The chemical problem at this site is to cover oily side chains without stranding the charges among them. The target is an iron dependent repressor from Methanosarcina, possibly a single domain of it, and its largely helical binding surface mixes aromatic rings and leucines with glutamates, a lysine and arginines. Every structure and outcome here comes from computation, with no affinity measured.

The target sequence: MINNKYQFFIFLYMNEQNYPEFTGLELSPRKVDYLKFIFEKRGTVKTTEISSCLQVDPSTTSKTLNELATAGYLNHVPYRGVDLTDMGKAYAEFLVRRHRILSLLFTHYGLSTEEACAEVSRFPGIR

The starting binder, 63 residues long: SKRKRIIRIIKKIIQDLDEFLPELEELADKIDDSSKGGYPIRDFAEIIRELISYLKIFLEEKQ

The predicted pose of the binder on its target:
């Protein structure tokens, strides 16, 4: 029988078991920003929109998107931009859930919701 | 300061997870060791171990 004080950790485990293949460290924070931006758009996203919204020059944007495509997270769609592969969607979903779960962990230990969100957003692999 | 408070909270989380892990591994030894359907409690212990590692990265980035 597990001590009652650990029930919150059991809750966290149950929320993470859907993505056993991911650690959250597979991509750099900058690459995570691209992936999550594209995920939130729910469709094909133009390279110029990514460059503009993330405030990154077009050549750097294109290079980062090519690296993500080579790694299997997104597809180039001629003349329309990029969209996520199944793996890219799954990883984005994992990161969103991990962000929420870590925020819940921090609030459980005494941070406000706003403090927890800020702290989780600052660190690699979570955003 | 807020930064010192946040560092203390992360350290407390790590400490609590480090205390939890041996209890979970002991339970795994009782239940998983003769398993015919896998090692679910051992898998949970591995997830806790990975979470500890991840939180330590957070702590290092505070420096």
């Amino acid at each position: 029988m597990i001590n009652n004080k650990y029930q919150f950790f059991i809750f966290l485990y149950m929320n993470e078991q859907n993505y056993p293949e991911f650690t959250g460290l597979e991509l750099s924070p900058r690459k995570v920003d691209y992936l999550k931006f594209i995920f939130e758009k729910r469709g094909t996203v133009k390279t110029t929109e990514i460059s503009s919204c993330l405030q990154v020059d077009p050549s750097t944007t294109s290079k980062t998107l090519n690296e993500l495509a080579t790694a299997g997270y997104l597809n180039h769609v001629p003349y329309r931009g990029v969209d996520l592969t199944d793996m890219g969607k799954a990883y984005a979903e994992f990161l969103v859930r991990r962000h929420r779960i870590l925020s819940l962990l921090f609030t459980h230990y005494g941070l406000s919701t706003e403090e927890a969100c800020a702290e989780v957003s600052r660190f690699p692999g979570i955003r | 300061s807020k930064r010192k408070r946040i560092i203390r909270i992360i350290k407390k989380i790590i400490q609590d997870l480090d205390e939890f892990l041996p209890e979970l591994e002991e339970l795994a030894d009782k239940i998983d060791d003769s398993s015919k359907g896998g090692y679910p409690i051992r898998d949970f212990a591995e997830i806790i171990r990975e979470l500890i590692s991840y939180l330590k990265i957070f702590l290092e980035e505070k420096q």

The binder meets the target with two helices. Each round makes one or more changes to the reference, meaning the best design so far, and is judged against it.

## Round 1: positions 2 and 5

Engagement of the target by the variant with K to R at position 2 and R to M at position 5 is predicted to wane. No reliable pose emerges. In the reference, both lie on the binder's first helix: K2 grazes target E115, while R5 forms a salt bridge with E115 and a hydrogen bond to the target's G110 backbone. Methionine can replace neither, which makes it the likelier cause, though the changes are not separated.

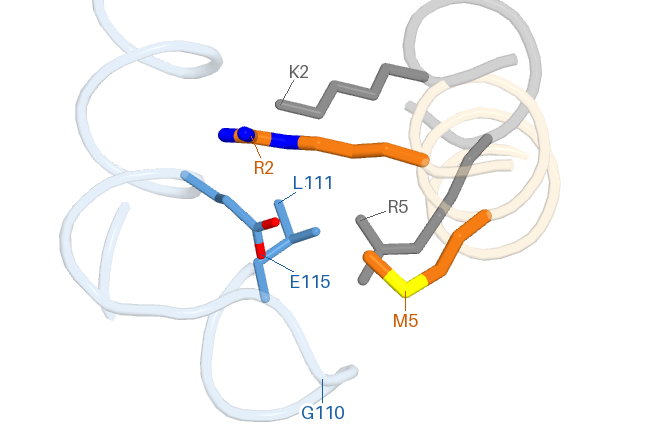
K to R at position 2 and R to M at position 5 near target G110, L111 and E115, with old side chains gray, new ones orange and target residues blue. These views use one predicted model apiece and draw its polar contacts as dashes; only those that persist from model to model count as bonds in the text.

## Round 2: position 16

For D to R at position 16, the predicted result is a large setback. The first-helix aspartate packs against target F9 and Y109 and hydrogen bonds to the latter; with arginine, the binder cannot be placed with confidence. A long, positive side chain probably fits poorly here, especially with target K5 nearby.

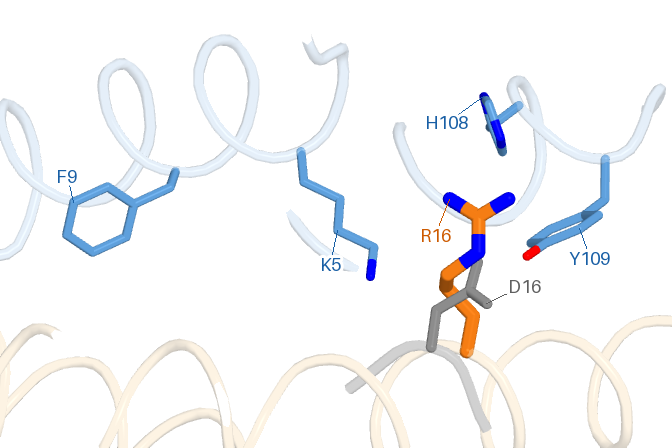
D to R at position 16, with target K5, F9, H108 and Y109.

## Round 3: position 61

Once E to D at position 61 is introduced, the binder is predicted to be neither tighter nor weaker. The glutamate, late in the second helix, only brushes target F123, and the shorter aspartate makes no lasting contact. That touch appears dispensable.

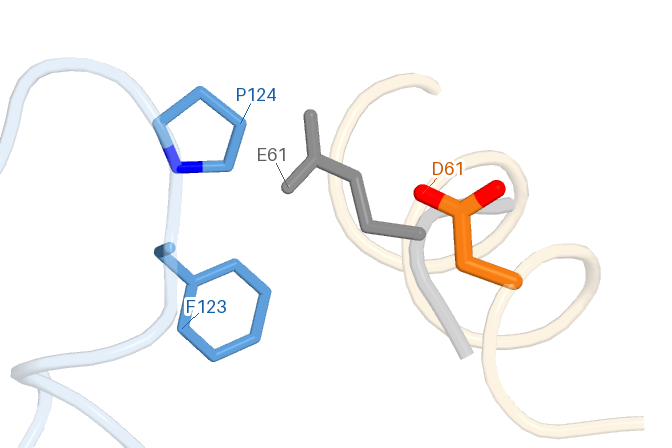
E to D at position 61, with target F123 and P124.

## Round 4: position 6

With I to M at position 6, the binder's modelled hold on the target is essentially unchanged. This first-helix side chain moves from target E119 to E115 as the pose shifts. Binder D16 gains packing and a salt bridge with target K5, and binder F44 reaches target F9, yet the rearrangement brings no net benefit.

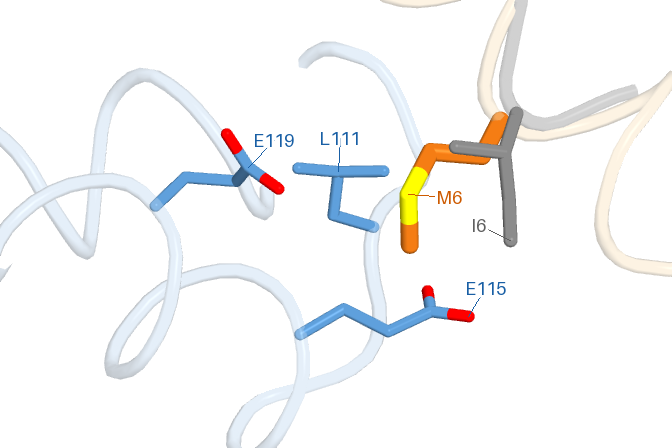
I to M at position 6, with target L111, E115 and E119, the old binder laid onto the new pose.

## Round 5: positions 9 and 61

Introduced together, I to F at position 9 and E to R at position 61 are a large setback for predicted binding. The pose becomes uncertain. Binder I9, in the first helix, normally lies against target Y109 and L111, where a rigid ring may not fit. Position 61 is peripheral, so I suspect the phenylalanine, but the charge reversal cannot be excluded.

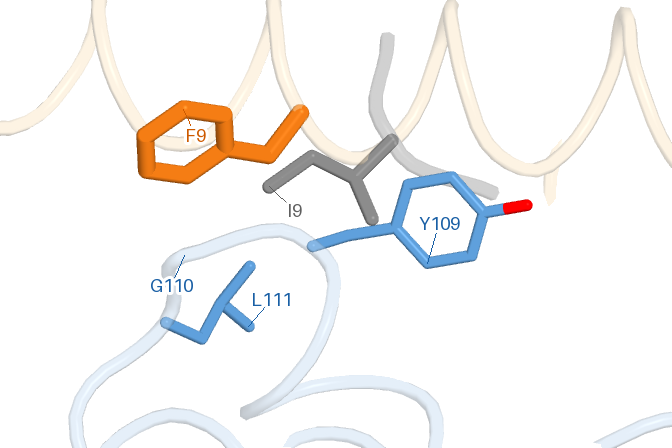
I to F at position 9, with target Y109, G110 and L111.

## Round 6: position 6

Engagement of the target by the variant with I to L at position 6 is predicted to stay much the same. Leucine keeps the packing against target E119 and adds L111. Taken with the methionine result, this suggests the position accepts several nonpolar shapes of similar size.

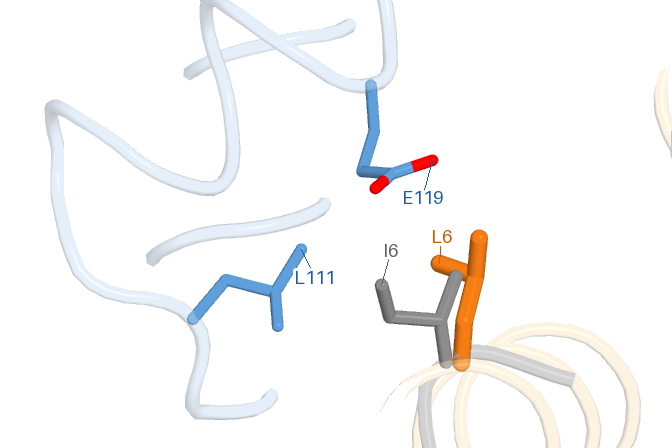
I to L at position 6, with target L111 and E119.

## Round 7: position 58

For F to L at position 58, the computed verdict is an improvement. The second-helix phenylalanine touches target F106 and F123, whereas leucine keeps only F123. The contacts alone do not explain the gain; perhaps a smaller side chain lets the helix settle more comfortably among the target's rings. This variant becomes the reference.

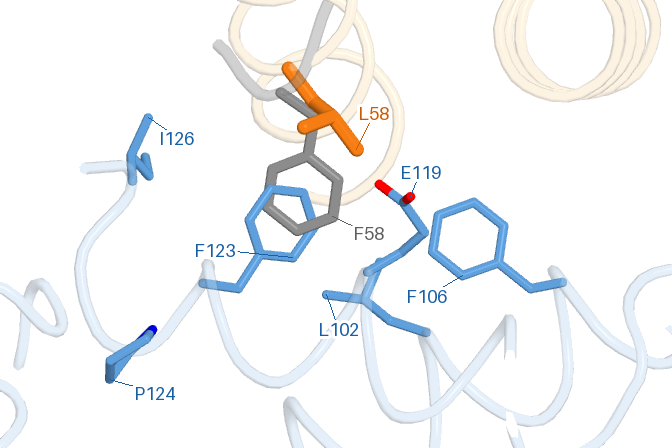
F to L at position 58, with target F106, F123 and their neighbors.

## Round 8: position 17

Once L to E at position 17 is introduced, the binder is predicted to become far weaker. The first-helix leucine rests on target F9, and the glutamate variant has no dependable pose. The likely cost is that of putting a carboxylate against an aromatic face, where it gives up water and finds no partner.

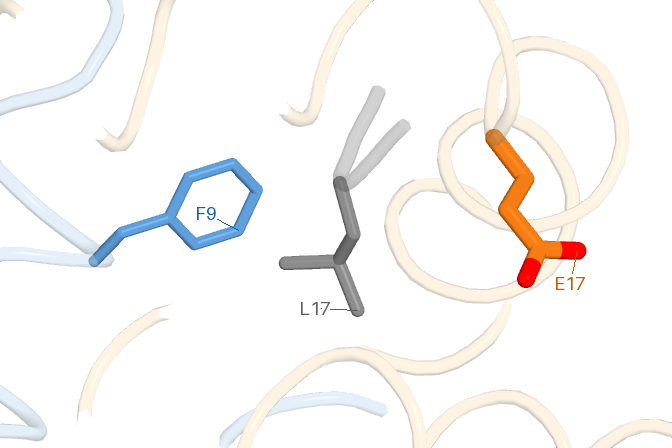
L to E at position 17 beside target F9, the variant laid onto the earlier design's pose.

## Round 9: positions 2 and 44

With K to N at position 2 and F to L at position 44, the predicted hold is about the same. At position 2, packing on target E115 gives way to a hydrogen bond. On the second helix, L44 keeps target Y13 but trades I10 for F9, while binder F20 and L27 lose touch with target I2. Either these exchanges are minor or they offset one another.

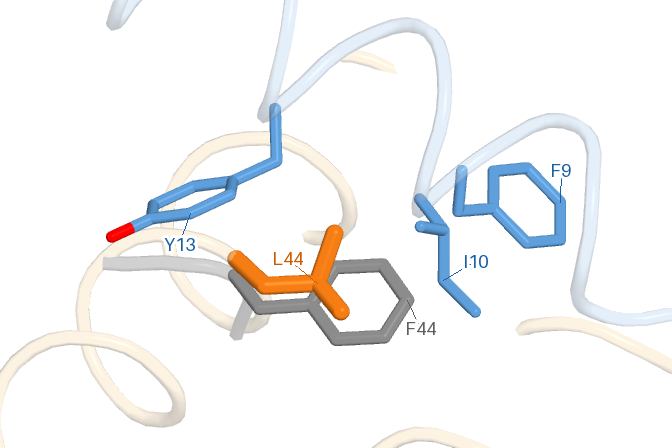
F to L at position 44, with target F9, I10 and Y13, the old binder laid onto the new pose.

## Round 10: position 43

Introduced into this binder, D to L at position 43 is neutral for predicted binding. Neither side chain at this second-helix position contacts the target consistently, so the added hydrophobic surface has nothing to cover. A backbone hydrogen bond from binder P40 to target Y13 disappears without evident cost.

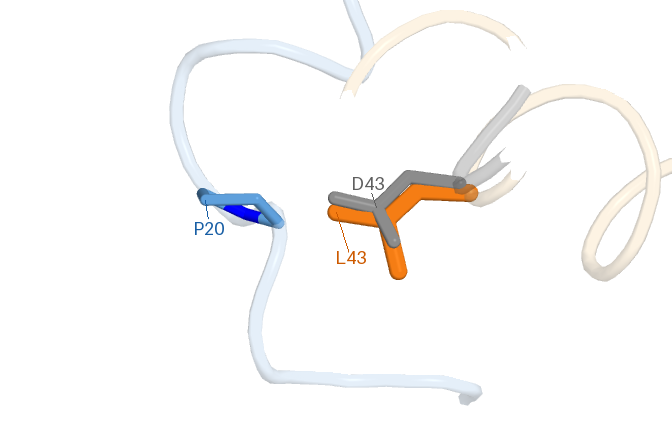
D to L at position 43, with target P20, the old binder laid onto the new pose.

## Round 11: position 2

Engagement of the target by the variant with K to H at position 2 is expected to remain about level. Histidine packs on target E115 as lysine does and adds a hydrogen bond, while binder K62 comes close to the like-charged target R122. A hydrogen bond at a helix end probably competes with water and gains little.

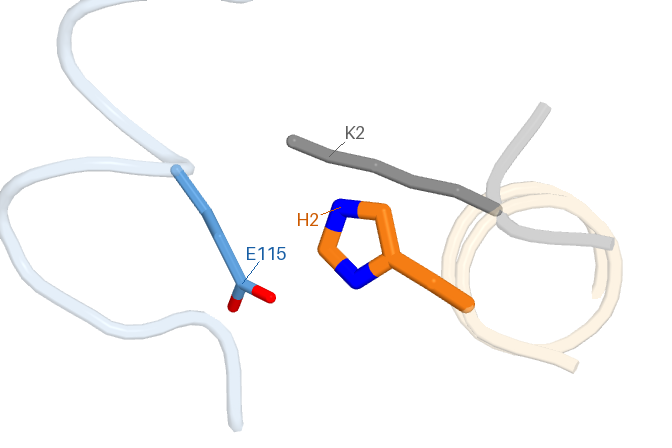
K to H at position 2, with target E115.

## Round 12: position 62

For K to R at position 62, the prediction is a neutral change. At the end of the second helix, either residue forms a salt bridge with target E119. Arginine also sits near target R122, and binder I57 picks up target F123. Both positive side chains seem to serve about equally.

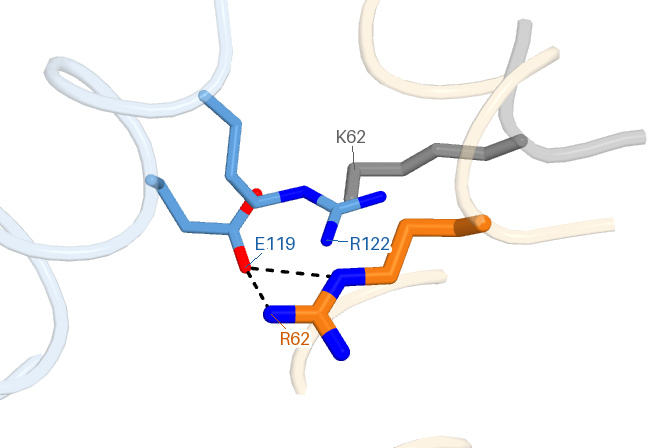
K to R at position 62, with target E119 and R122.

## Round 13: position 24

Once L to I at position 24 is introduced, the modelled binder is neither tighter nor weaker. The first-helix leucine only skims target I2, and isoleucine has no stable contact. Binder F20 loses I2 as well, and binder K62 approaches target R122. The target's N-terminal edge appears to contribute little.

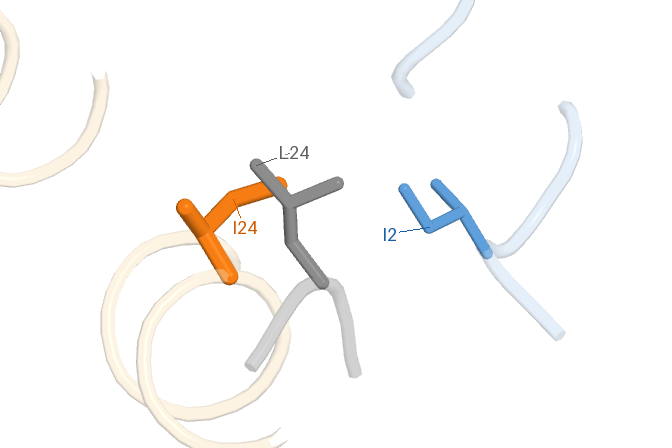
L to I at position 24, with target I2.

## Round 14: positions 51 and 55

With L to M at both positions 51 and 55, the computed hold barely moves. On the second helix, M51 packs against target L102 and L105, which the leucine scarcely reaches, and M55 preserves the contact with target F106. Methionine's flexibility may cost as much as its reach gains.

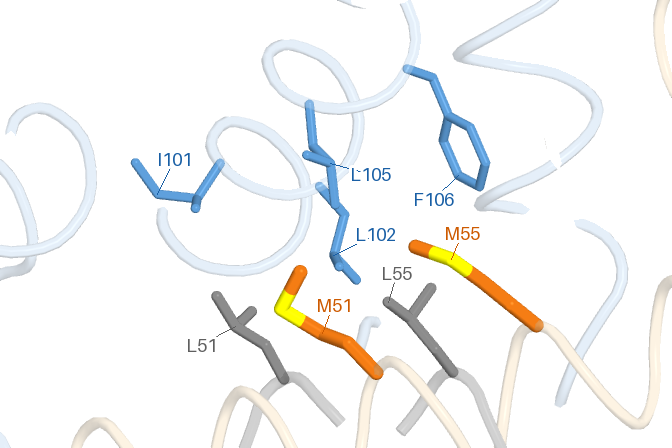
L to M at positions 51 and 55, with target I101, L102, L105 and F106.

## Round 15: positions 16 and 20

Introduced together, D to E at position 16 and F to L at position 20 are a setback for predicted binding. E16 retains its hydrogen bond and packing with target Y109 but loses F9. L20, a turn further along the first helix, keeps target Y6 and F9 and loses I2. Since neutral rounds also lose that I2 contact, the longer acid or the missing ring seems a likelier cause, though neither change is tested alone.

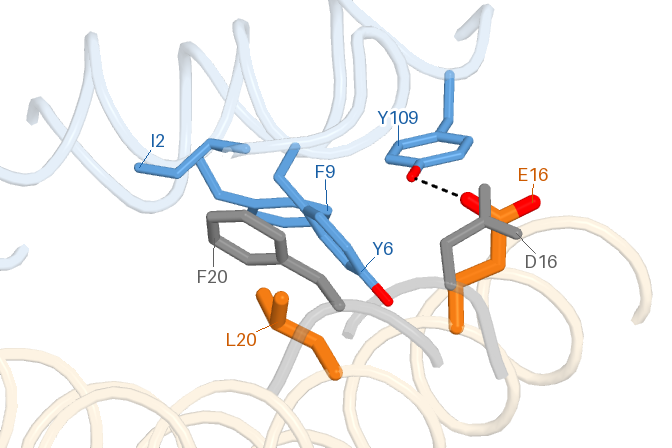
D to E at position 16 and F to L at position 20, with target I2, Y6, F9 and Y109.

## Round 16: positions 10 and 51

Engagement of the target by the variant with I to F at position 10 and L to Y at position 51 is predicted to intensify. On the first helix, I10 hardly reaches target F106, whereas F10 packs on both F106 and E119. On the second, Y51 turns a glancing contact with target L102 into real packing. Binder Y54 gains target P124, binder L58 gains R122, and binder K62 nears that arginine's charge. The rings plausibly fill slack in the interface, but the credit belongs to the pair, and both enter the reference.

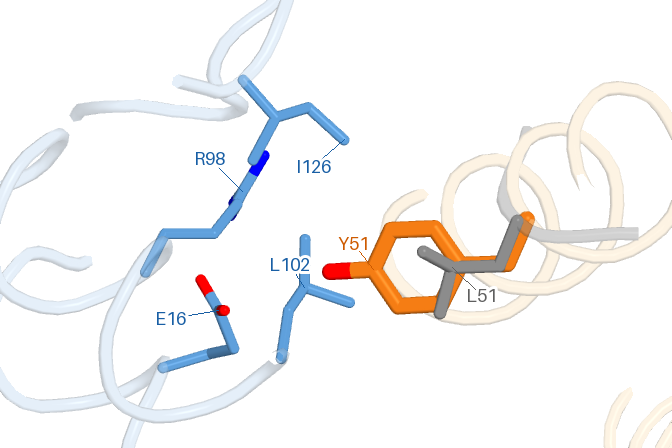
L to Y at position 51, with target E16, R98, L102 and I126, the old binder laid onto the new pose.

## Round 17: position 47

For I to F at position 47, the predicted result is an improvement. This second-helix isoleucine touches target Y13 in the starting design but has no persistent contact in the current reference. Phenylalanine reaches target L12, Y13 and E16, apparently bridging a gap, although binder F20 lets go of target I2. The change is carried forward.

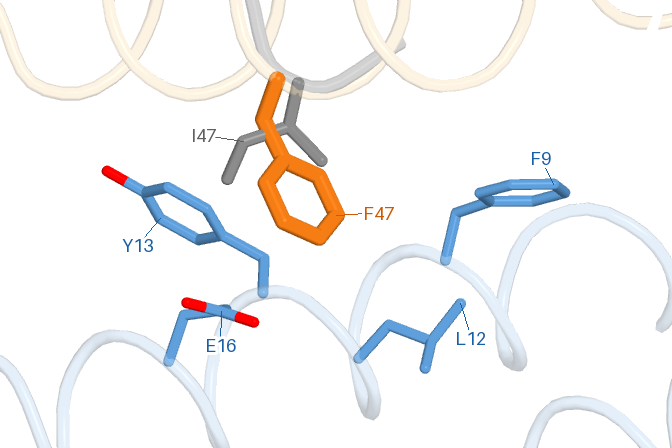
I to F at position 47, with target F9, L12, Y13 and E16, the old binder laid onto the new pose.

## Round 18: position 50

Once E to F at position 50 is introduced, the binder is expected to become far weaker. The second-helix glutamate has no regular target contact, and the ring merely grazes target R98. Binder I13, D16 and F20 gain target L105, F9 and I2, respectively, but D16 loses its packing and salt bridge with target K5, and binder K12 moves away from that lysine. These shifts do not readily explain so large a drop; replacing an acid near R98 with a poorly buried ring may contribute.

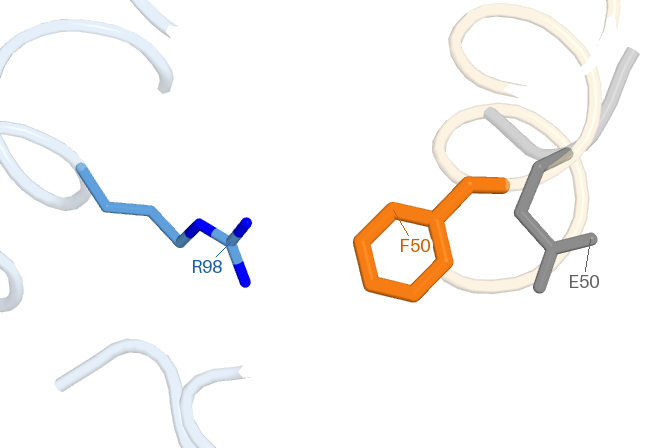
E to F at position 50, with target R98.

## What this target wants

The best design overall comes from round 17 and carries F10, F47, Y51 and L58. It is predicted to bind far better than the start, with a confidently modelled interface.

Its sequence: SKRKRIIRIFKKIIQDLDEFLPELEELADKIDDSSKGGYPIRDFAEFIREYISYLKILLEEKQ

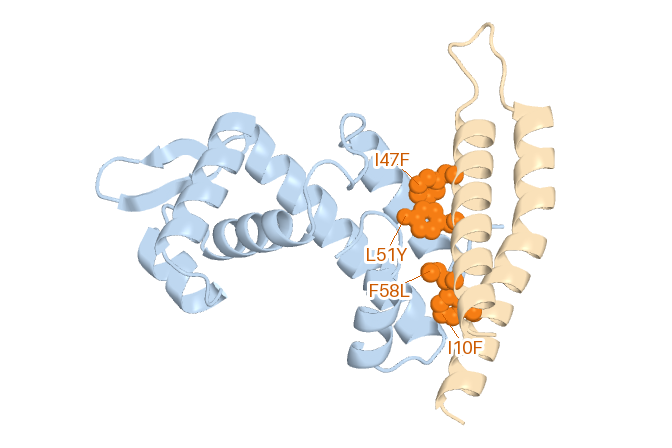
The whole final complex, target pale blue and binder pale orange, with side chains that differ from the start as orange spheres.

The predictions favor a nonpolar core fitted closely to the target's rings. On the first helix, binder I9 and I13 cover target Y109, L17 covers F9, and F20 covers Y6. Aromatic residues are favored where there is surface to reach: binder F47 against target L12 and Y13 and, as a pair, binder F10 against target F106 and Y51 against F9, L12, L102 and F123. Beside target F123, binder position 58 does better with leucine than phenylalanine.

Around that core, the predictions favor keeping binder R5 for target E115 and G110, the short acid D16 for target K5 and Y109, and a positive residue at 62 for target E119. Binder positions 2, 6, 24, 43 and 61 tolerate some substitution without predicted gain.

The changes to avoid are arginine at 16, glutamate at 17 and phenylalanine at 50. Methionine at 5, phenylalanine at 9, and glutamate at 16 with leucine at 20 are also suspect, though the evidence comes only from paired changes.